# Substitutions in a nanobody against a 3'-5' exonuclease

The target was a 3'-5' exonuclease, or possibly one domain of it, from a Gammaproteobacteria bacterium. The site considered here comprised several helical segments, a strand and nearby loops.

Target sequence: MLTRTLIRLADRFRNRHSDFQPLFQPYTGSEVVSLDCEMTGLDTKNDHIVSIGAVKIDGNQVKTGESFEAMIDHRQWLSEESIRIHRIRKVDLDDAVSIETAVMAMIEFIGNRPILGYNLRFDLKFLDRYTKPLLGFSLPNQMIELSDLYRKSVVSKRPDVVPHLGFEEILDDLDVPIFGRHTALGDATTVAMAYIKLKRSR

Starting nanobody: QVQLQESGGGLVQPGGSLRLSCIASGREVRLALFGWFRQVPGKERTFVSGISVSRDLTYYVNSVKGRFTISRDRAKNTVYLQMNSLKPEDTAVYYCAASAVGRAYDYWGQGTQVTVSS

Backbone model:
């Protein structure tokens, strides 16, 4: 998107001498990070991140030994329904951390790698509430949207079909098993596998 | 396990400076991040500053930007918080924290009191 491109260029110039300069460097490796966040709801202003999950992809491998997971301590406003929907166990809440710690650790895990996600802009809107105060800018990483990749793949093979871009519809069409649905790490892993399938089928 | 020990707190006048230190010890936990948090009695602990282990990226809450500087000495496994231009609202117990690689666990020190009063 042109507007994001202009913002990234301005942020890069503004940070050319800051401690954050390495985040703006072109990524020269081969890894991609699949990222998913779980939230209390759909309101980007009033709802909260409850967990963050990420896993590294290198080539055709999901590197399950290189994963990141954080549960966010918001117990005072978590409902029983939110806990059930997001599959939050009581023991996970005992290991919860501050949102600032989670976001900083997430940034350390990701570095300047490309970020893959499903409906990634939604997750990024929530993350901006914390990354902008911490960094002075939104994450500048290359963003890869799974649904866009899937749509392009379907249209290239079946140009007259309008594909269904729902998460489960994409996974079913790609024959990708669902790992730990409604957990951030499970969903990030599932997206990573779908990405690999799409890359192989080109 | 990681153990964190803070030092350097004390009483200082407004406009003064303090340097907090945090020594990390323990075995076989790879750390991703160190941070400083502060807590005023009756309120939740809040983020102040953080530093990444691999890249030394530094993070600050807006209220301390330009006044506080986080740094570390890799050889000594020590994290510092240089606090300049201190204000009465900086009065709090300051905690050192660390997170392991791959999971955002908080390892916490015991805290050190900083009091800014005329």
């Amino acid at each position: 998107m042109l507007t994001r491109t202009l913002i990234r260029l301005a942020d890069r110039f503004r940070n050319r001498h800051s401690d954050f300069q390495p985040l703006f460097q072109p990524y020269t490796g081969s890894e991609v990070v699949s990222l998913d966040c779980e939230m209390t709801g759909l309101d980007t202003k009033n709802d909260h991140i409850v967990s963050i999950g990420a896993v590294k992809i290198d080539g055709n491998q999901v590197k399950t030994g290189e994963s990141f997971e954080a549960m966010i301590d918001h117990r005072q406003w978590l409902s029983e329904e939110s806990i059930r929907i997001h599959r939050i166990r009581k023991v996970d809440l005992d290991d919860a951390v501050s949102i600032e710690t989670a976001v900083m650790a997430m940034i350390e895990f990701i570095g300047n790698r490309p970020i893959l996600g499903y409906n990634l802009r939604f997750d990024l809107k929530f993350l901006d509430r914390y990354t902008k105060p911490l960094l002075g800018f939104s994450l500048p990483n290359q963003m890869i949207e799974l649904s866009d990749l899937y749509r392009k793949s379907v249209v290239s093979k079946r140009p007259d079909v309008v594909p269904h871009l729902g998460f489960e519809e994409i996974l079913d069409d790609l024959d990708v098993p669902i790992f730990g649905r409604h957990t951030a790490l499970g969903d990030a892993t599932t997206v990573a596998m779908a990405y690999i399938k799409l890359k192989r089928s080109r | 396990q990681v153990q964190l020990q803070e030092s350097g707190g004390g009483l200082v006048q407004p406009g003064g400076s303090l340097r907090l230190s945090c020594i990390a010890s323990g075995r076989e936990v790879r750390l991703a991040l160190f941070g400083w948090f502060r807590q005023v009695p009756g309120k939740e602990r809040t983020f102040v500053s953080g530093i990444s282990v691999s890249r030394d990226l530094t993070y600050y809450v807006n209220s301390v930007k330009g006044r506080f500087t986080i740094s570390r000495d890799r050889a000594k496994n020590t994290v510092y918080l240089q606090m300049n231009s201190l204000k009465p609202e900086d009065t709090a117990v300051y905690y050192c924290a660390a997170s392991a690689v791959g999971r955002a666990y908080d390892y916490w020190g015991q805290g050190t009191q900083v009091t800014v009063s005329s």

Every structure and outcome below came from computer prediction, and none from an experiment. Residues are numbered sequentially along each chain, not by an antibody scheme. Each variant was built on and compared with the incumbent, the best design so far. The first incumbent, the starting nanobody, had no reliable pose on the target.

## S54→R and Y105→Q

According to the model, S54→R in CDR2 and Y105→Q in CDR3 likely diminished binding. Neither design could be placed reliably, so contacts offered no explanation.

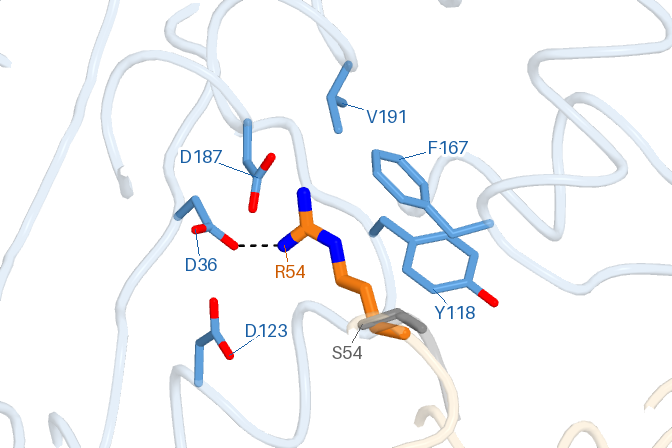
S54→R, with the old binder overlaid on the new pose, showing the old side chain in gray, the new in orange and target residues including D36, Y118 and D123 in blue. Dashes in these pictures mark polar contacts in a single prediction; the text follows the consensus of the predictions, so the two can differ.

## R55→K, L57→Y and R103→S

With R55→K, L57→Y and R103→S, the predicted interaction was undermined. The pose remained uncertain, leaving the cause unknown, and the starting nanobody stayed the incumbent.

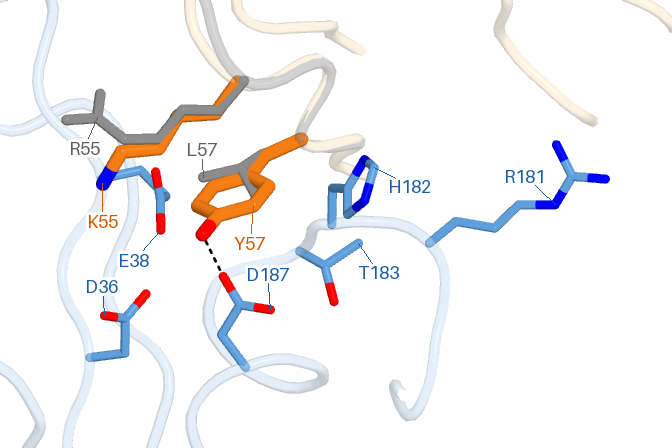
L57→Y and R55→K near target D36, E38 and H182, with the old binder overlaid on the new pose.

## S54→T and L57→F

The variant with S54→T and L57→F seemed, in the model, to bind far more strongly than the incumbent. A credible pose emerged, in which binder T54 hydrogen-bonded to target E108 through both backbone and side chain. Binder F57 lay against target D19, F20, P22, L23 and I107, a largely hydrophobic patch that plausibly suited an aromatic ring. Both CDR2 substitutions were carried forward, their separate contributions unknown.

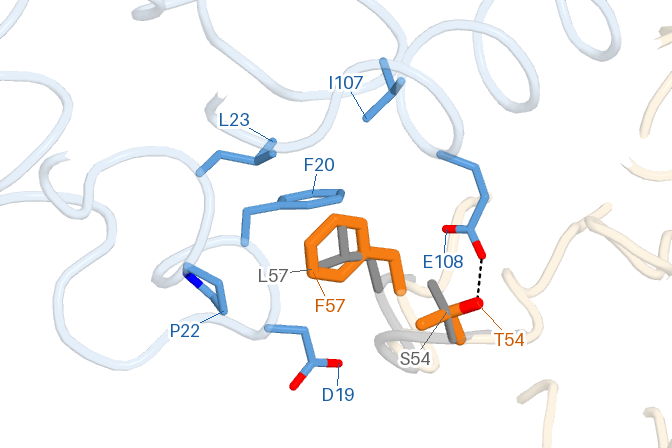
L57→F and S54→T with target F20, P22, L23, I107 and E108.

## Y59→K and D106→N

Once Y59→K and D106→N were made, predicted recognition of the target deteriorated sharply. Binder Y59 had rested on target F20, M104 and L134, whereas binder D106 only grazed target V97 and T101. The variant had no dependable pose, perhaps because a charged lysine was a poor match for that nonpolar surface.

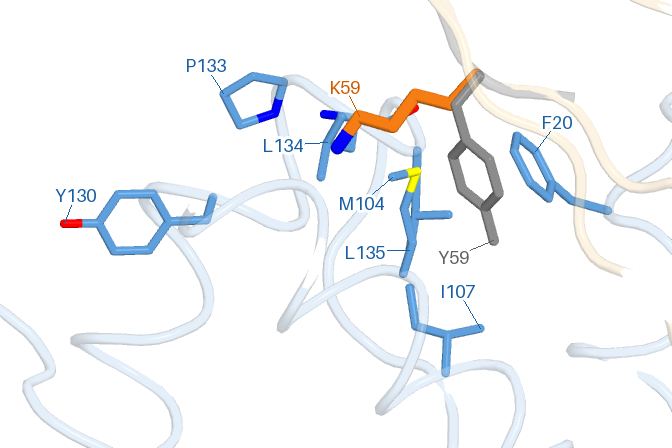
Y59→K near target F20, M104 and L134, with the variant overlaid on the earlier pose.

## R103→V and A104→Y

The model indicated that R103→V and A104→Y likely diminished binding greatly. Binder R103 had scarcely reached target E69, but binder A104 had paired backbones with that residue while fitting against target F68, A70 and V97. The pose became uncertain, and tyrosine may have been too large for alanine's place.

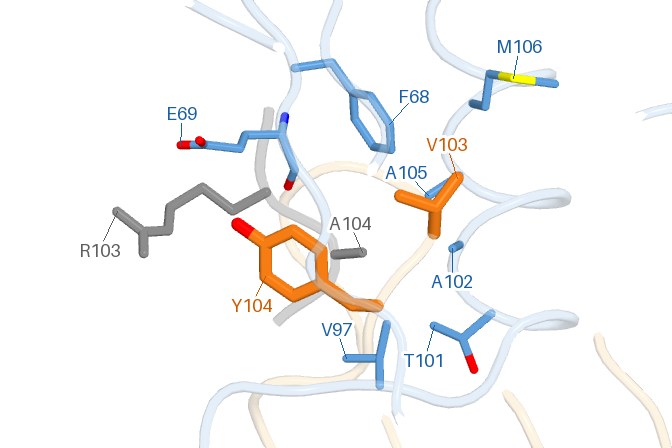
A104→Y and R103→V near target F68, E69 and V97, with the variant overlaid on the earlier pose.

## Y59→M and R103→Y

Owing to Y59→M and R103→Y, the modelled interaction was severely undermined, and no reliable pose remained. Since binder R103 had only brushed target E69, the likelier cause was removing the ring from target F20, M104 and L134. Methionine is hydrophobic but lacks tyrosine's flat, rigid face.

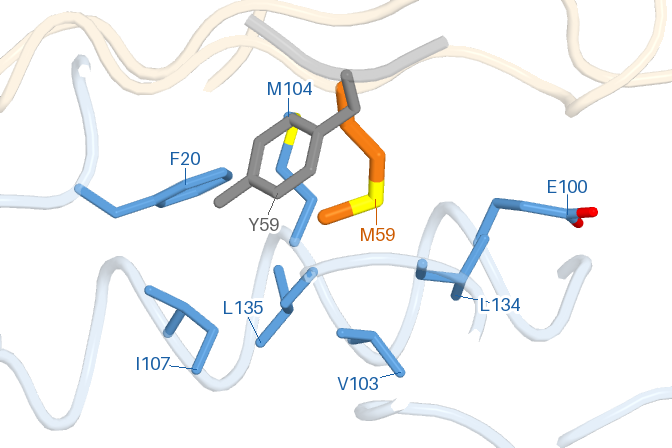
Y59→M with target F20, M104, L134 and L135.

## A32→Y, S52→E and Y59→I

The variant carrying A32→Y, S52→E and Y59→I was predicted to bind far less strongly than the incumbent, and could not be placed with confidence. Binder A32 and S52 had both lightly touched target E108, where tyrosine might crowd and glutamate repel. Binder Y59's ring was also gone again, so no single cause could be isolated.

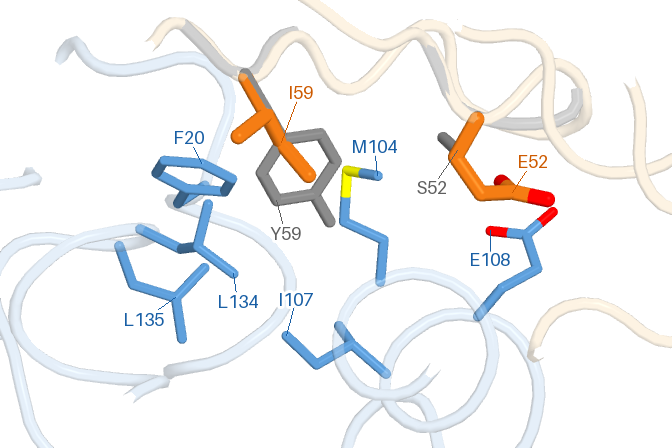
Y59→I and S52→E near target F20, M104 and E108, with the variant overlaid on the earlier pose.

## Y105→K and D106→Y

With Y105→K and D106→Y in place, computed recognition improved greatly. Binder position 105 stayed peripheral, its lysine skimming target D95 and V97. Binder Y106, however, packed against target V97 and T101, which the aspartate had hardly reached, and hydrogen-bonded to target S98 and T101. Those new contacts probably explained the gain, and both substitutions were kept.

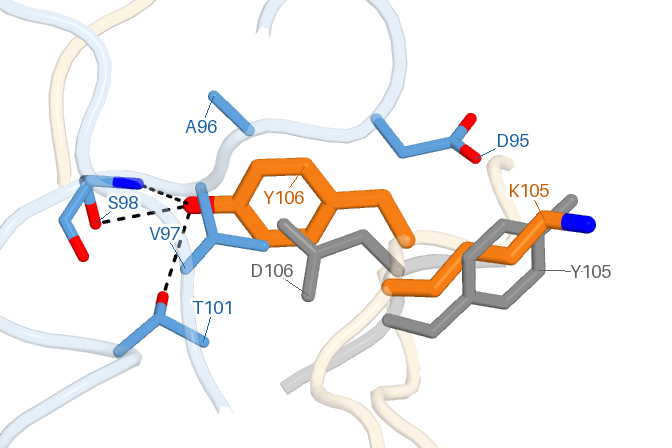
D106→Y and Y105→K with target D95, V97, S98 and T101.

## R55→L and G102→R

By the model's account, R55→L and G102→R likely diminished binding. Binder L55 traded arginine's salt bridge with target E108 for packing, and binder K65 lost a hydrogen bond to target P133. Binder R102 retained glycine's backbone bond with target E69. Either substitution could have been responsible.

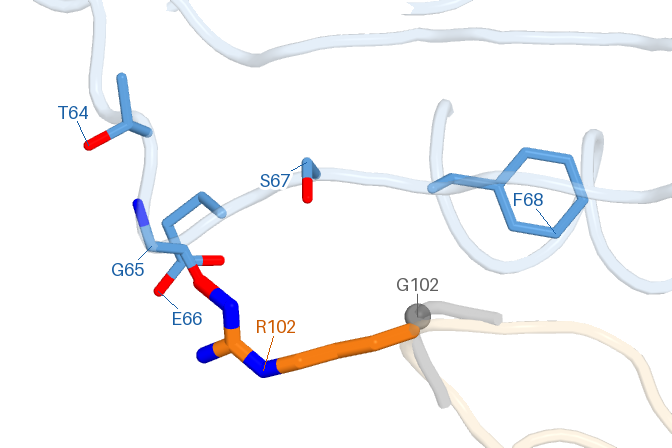
G102→R beside target residues T64 to F68.

## F57→Y and T58→L

Through F57→Y and T58→L, the predicted interaction was weakened. Binder Y57 met the same residues as the phenylalanine, and position 58 still only grazed target D19 and F20. The cost may have been indirect, as binder R55 lost its salt bridge and hydrogen bond with target E108.

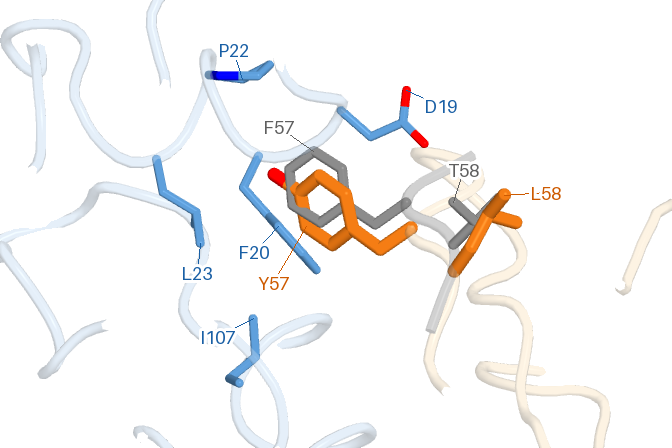
F57→Y and T58→L with target D19, F20, L23 and I107.

## S52→T, R55→L and S99→V

In the prediction, the variant with S52→T, R55→L and S99→V appeared to bind more strongly than the incumbent. Binder T52 kept serine's hydrogen bond to target E108 and added packing. Binder L55 gave up the salt bridge but settled against target I107 and E108, and removed a positive charge near target R113. Binder V99 closed onto target T101 as binder L33 lost that contact.

All three were carried forward. R55→L had now appeared in both a loss and a gain, showing why a grouped result cannot be assigned to one member.

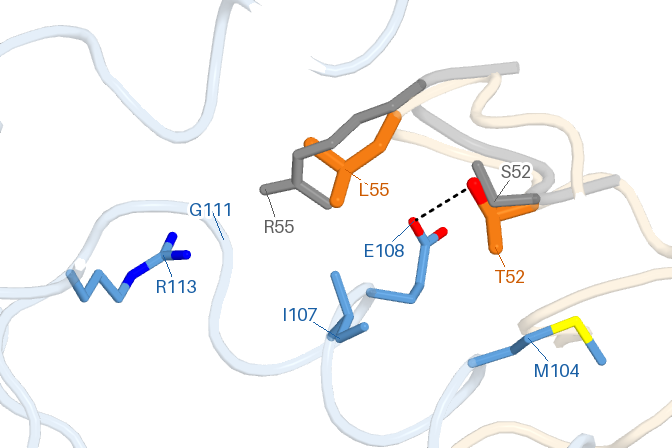
R55→L and S52→T with target I107, E108 and R113.

## R103→Y and Y106→Q

After R103→Y and Y106→Q, predicted recognition continued essentially unaltered, and the incumbent stayed. Binder Q106 reproduced tyrosine's contacts with target V97, S98 and T101, suggesting that a ring was optional there. Binder Y103 replaced salt bridges to target E69 and D92 with packing on E69. New contacts from binder L33 and F37 may have offset any cost.

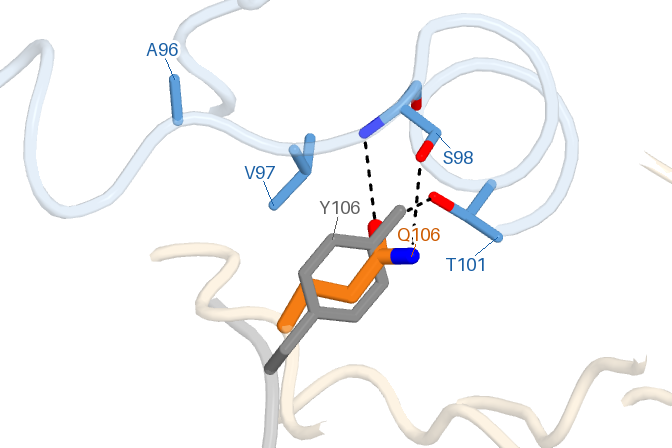
Y106→Q with target V97, S98 and T101.

## G102→K and R103→E

The model suggested that G102→K and R103→E likely diminished binding. Binder K102 preserved the backbone bond with target E69, but binder E103 lost the salt bridges to target E69 and D92. Because neutral tyrosine had been tolerated there, charge repulsion was a plausible cause, although losing glycine could also have mattered.

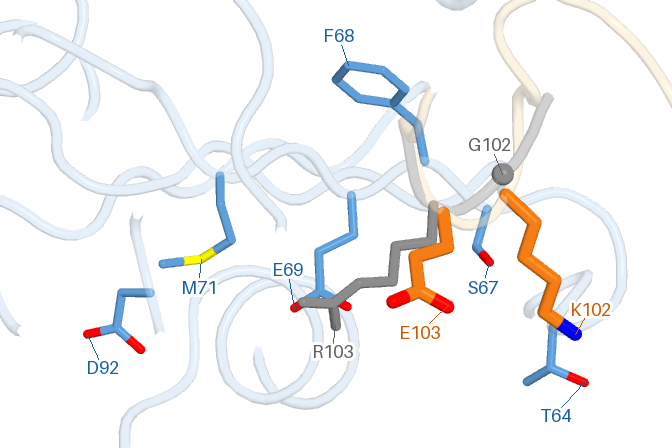
G102→K and R103→E with target S67, E69 and D92.

## L33→N, L55→R and F57→K

As a result of L33→N, L55→R and F57→K, the computed interaction was badly undermined, leaving no trustworthy pose. Binder L33 had covered target M104 and A105, while binder L55 and F57 had shared target I107, with the ring extending to target F20 and L23. Making all three polar probably removed too much hydrophobic packing.

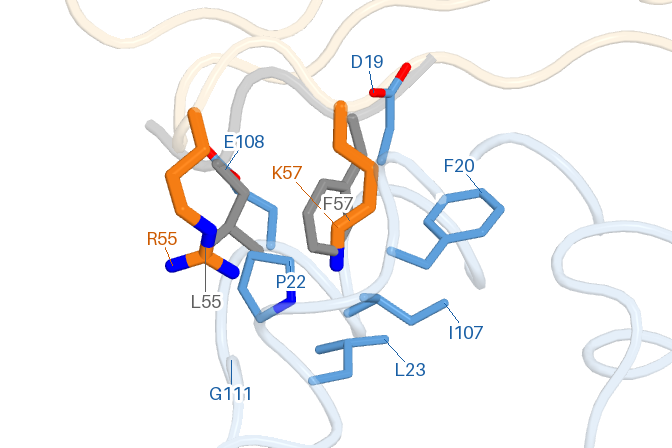
F57→K and L55→R near target F20, I107 and E108, with the variant overlaid on the earlier pose.

## T54→R, L55→F and G102→E

The variant with T54→R, L55→F and G102→E was expected to bind less strongly than the incumbent. Binder R54 lost threonine's side-chain hydrogen bond to target E108 and approached the positively charged target K56 and R113, probably an unfavorable exchange. Binder F55 shifted its packing to target P22 and G111, while binder E102 kept the backbone bond to target E69.

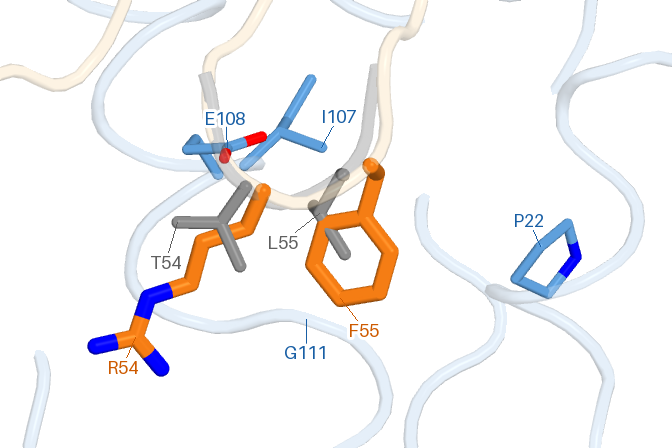
L55→F and T54→R with target P22, I107, E108 and G111.

## F57→I and A104→W

When F57→I and A104→W were made, modelled recognition deteriorated steeply. Binder I57 reached only target F20 and M104, leaving most of phenylalanine's patch. Binder W104 found new contacts, including target S67 and F109, but lost the backbone pairing with target E69. The added bulk apparently did not make up for the lost fit.

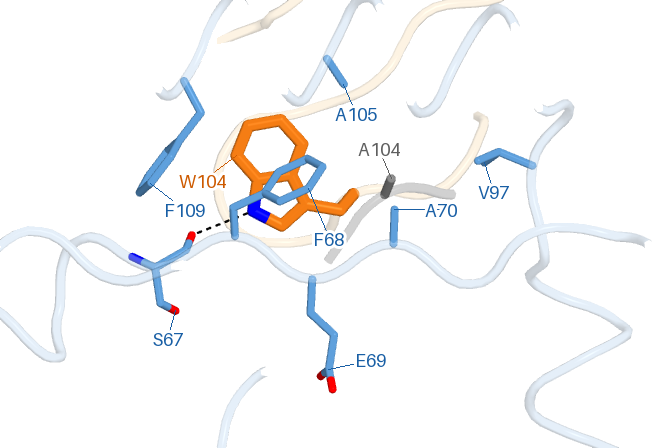
A104→W with target S67, F68, E69 and F109.

## The final design

The best design combined S52→T, S54→T, R55→L, L57→F, S99→V, Y105→K and D106→Y. It had a confidently modelled interface and was predicted to bind far better than the starting nanobody.

Final sequence: QVQLQESGGGLVQPGGSLRLSCIASGREVRLALFGWFRQVPGKERTFVSGITVTLDFTYYVNSVKGRFTISRDRAKNTVYLQMNSLKPEDTAVYYCAAVAVGRAKYYWGQGTQVTVSS

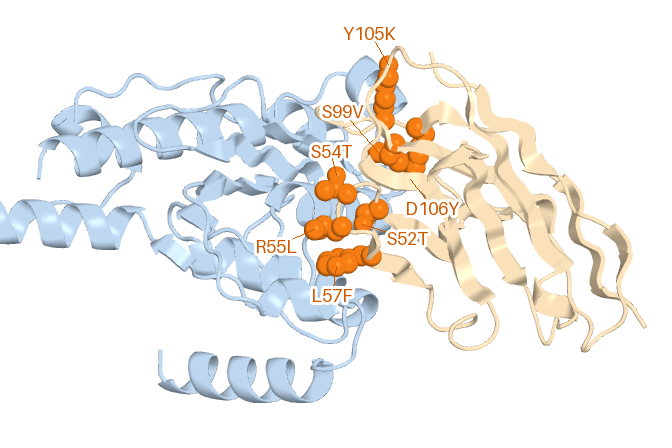
The final complex, with the target in pale blue, the binder in pale orange and side chains that differ from the start as orange spheres.

## What this target wanted from a binder

The predictions favored hydrophobic cover over target F20, L23, M104, I107 and L134. The aromatic binder residues F57 and Y59 supplied much of it, supported by L33, F47 and L55. Around target E108, they favored small hydrogen-bonding side chains, binder T52 and T54, alongside the CDR2 backbone.

In CDR3, they favored small residues at binder 102 and 104, whose backbones paired with target E69. Binder R103 complemented target E69 and D92, though it appeared replaceable. Binder V99 packed against target T101, and binder 106 suited a side chain able to both pack and hydrogen-bond there, such as tyrosine or glutamine.

The predictions disfavored variants that removed the rings at binder 57 or 59, enlarged 102 or 104, or put like charges together, as with glutamate at 52 or 103 and arginine at 54. Because every variant carried several substitutions, these preferences remain inferences.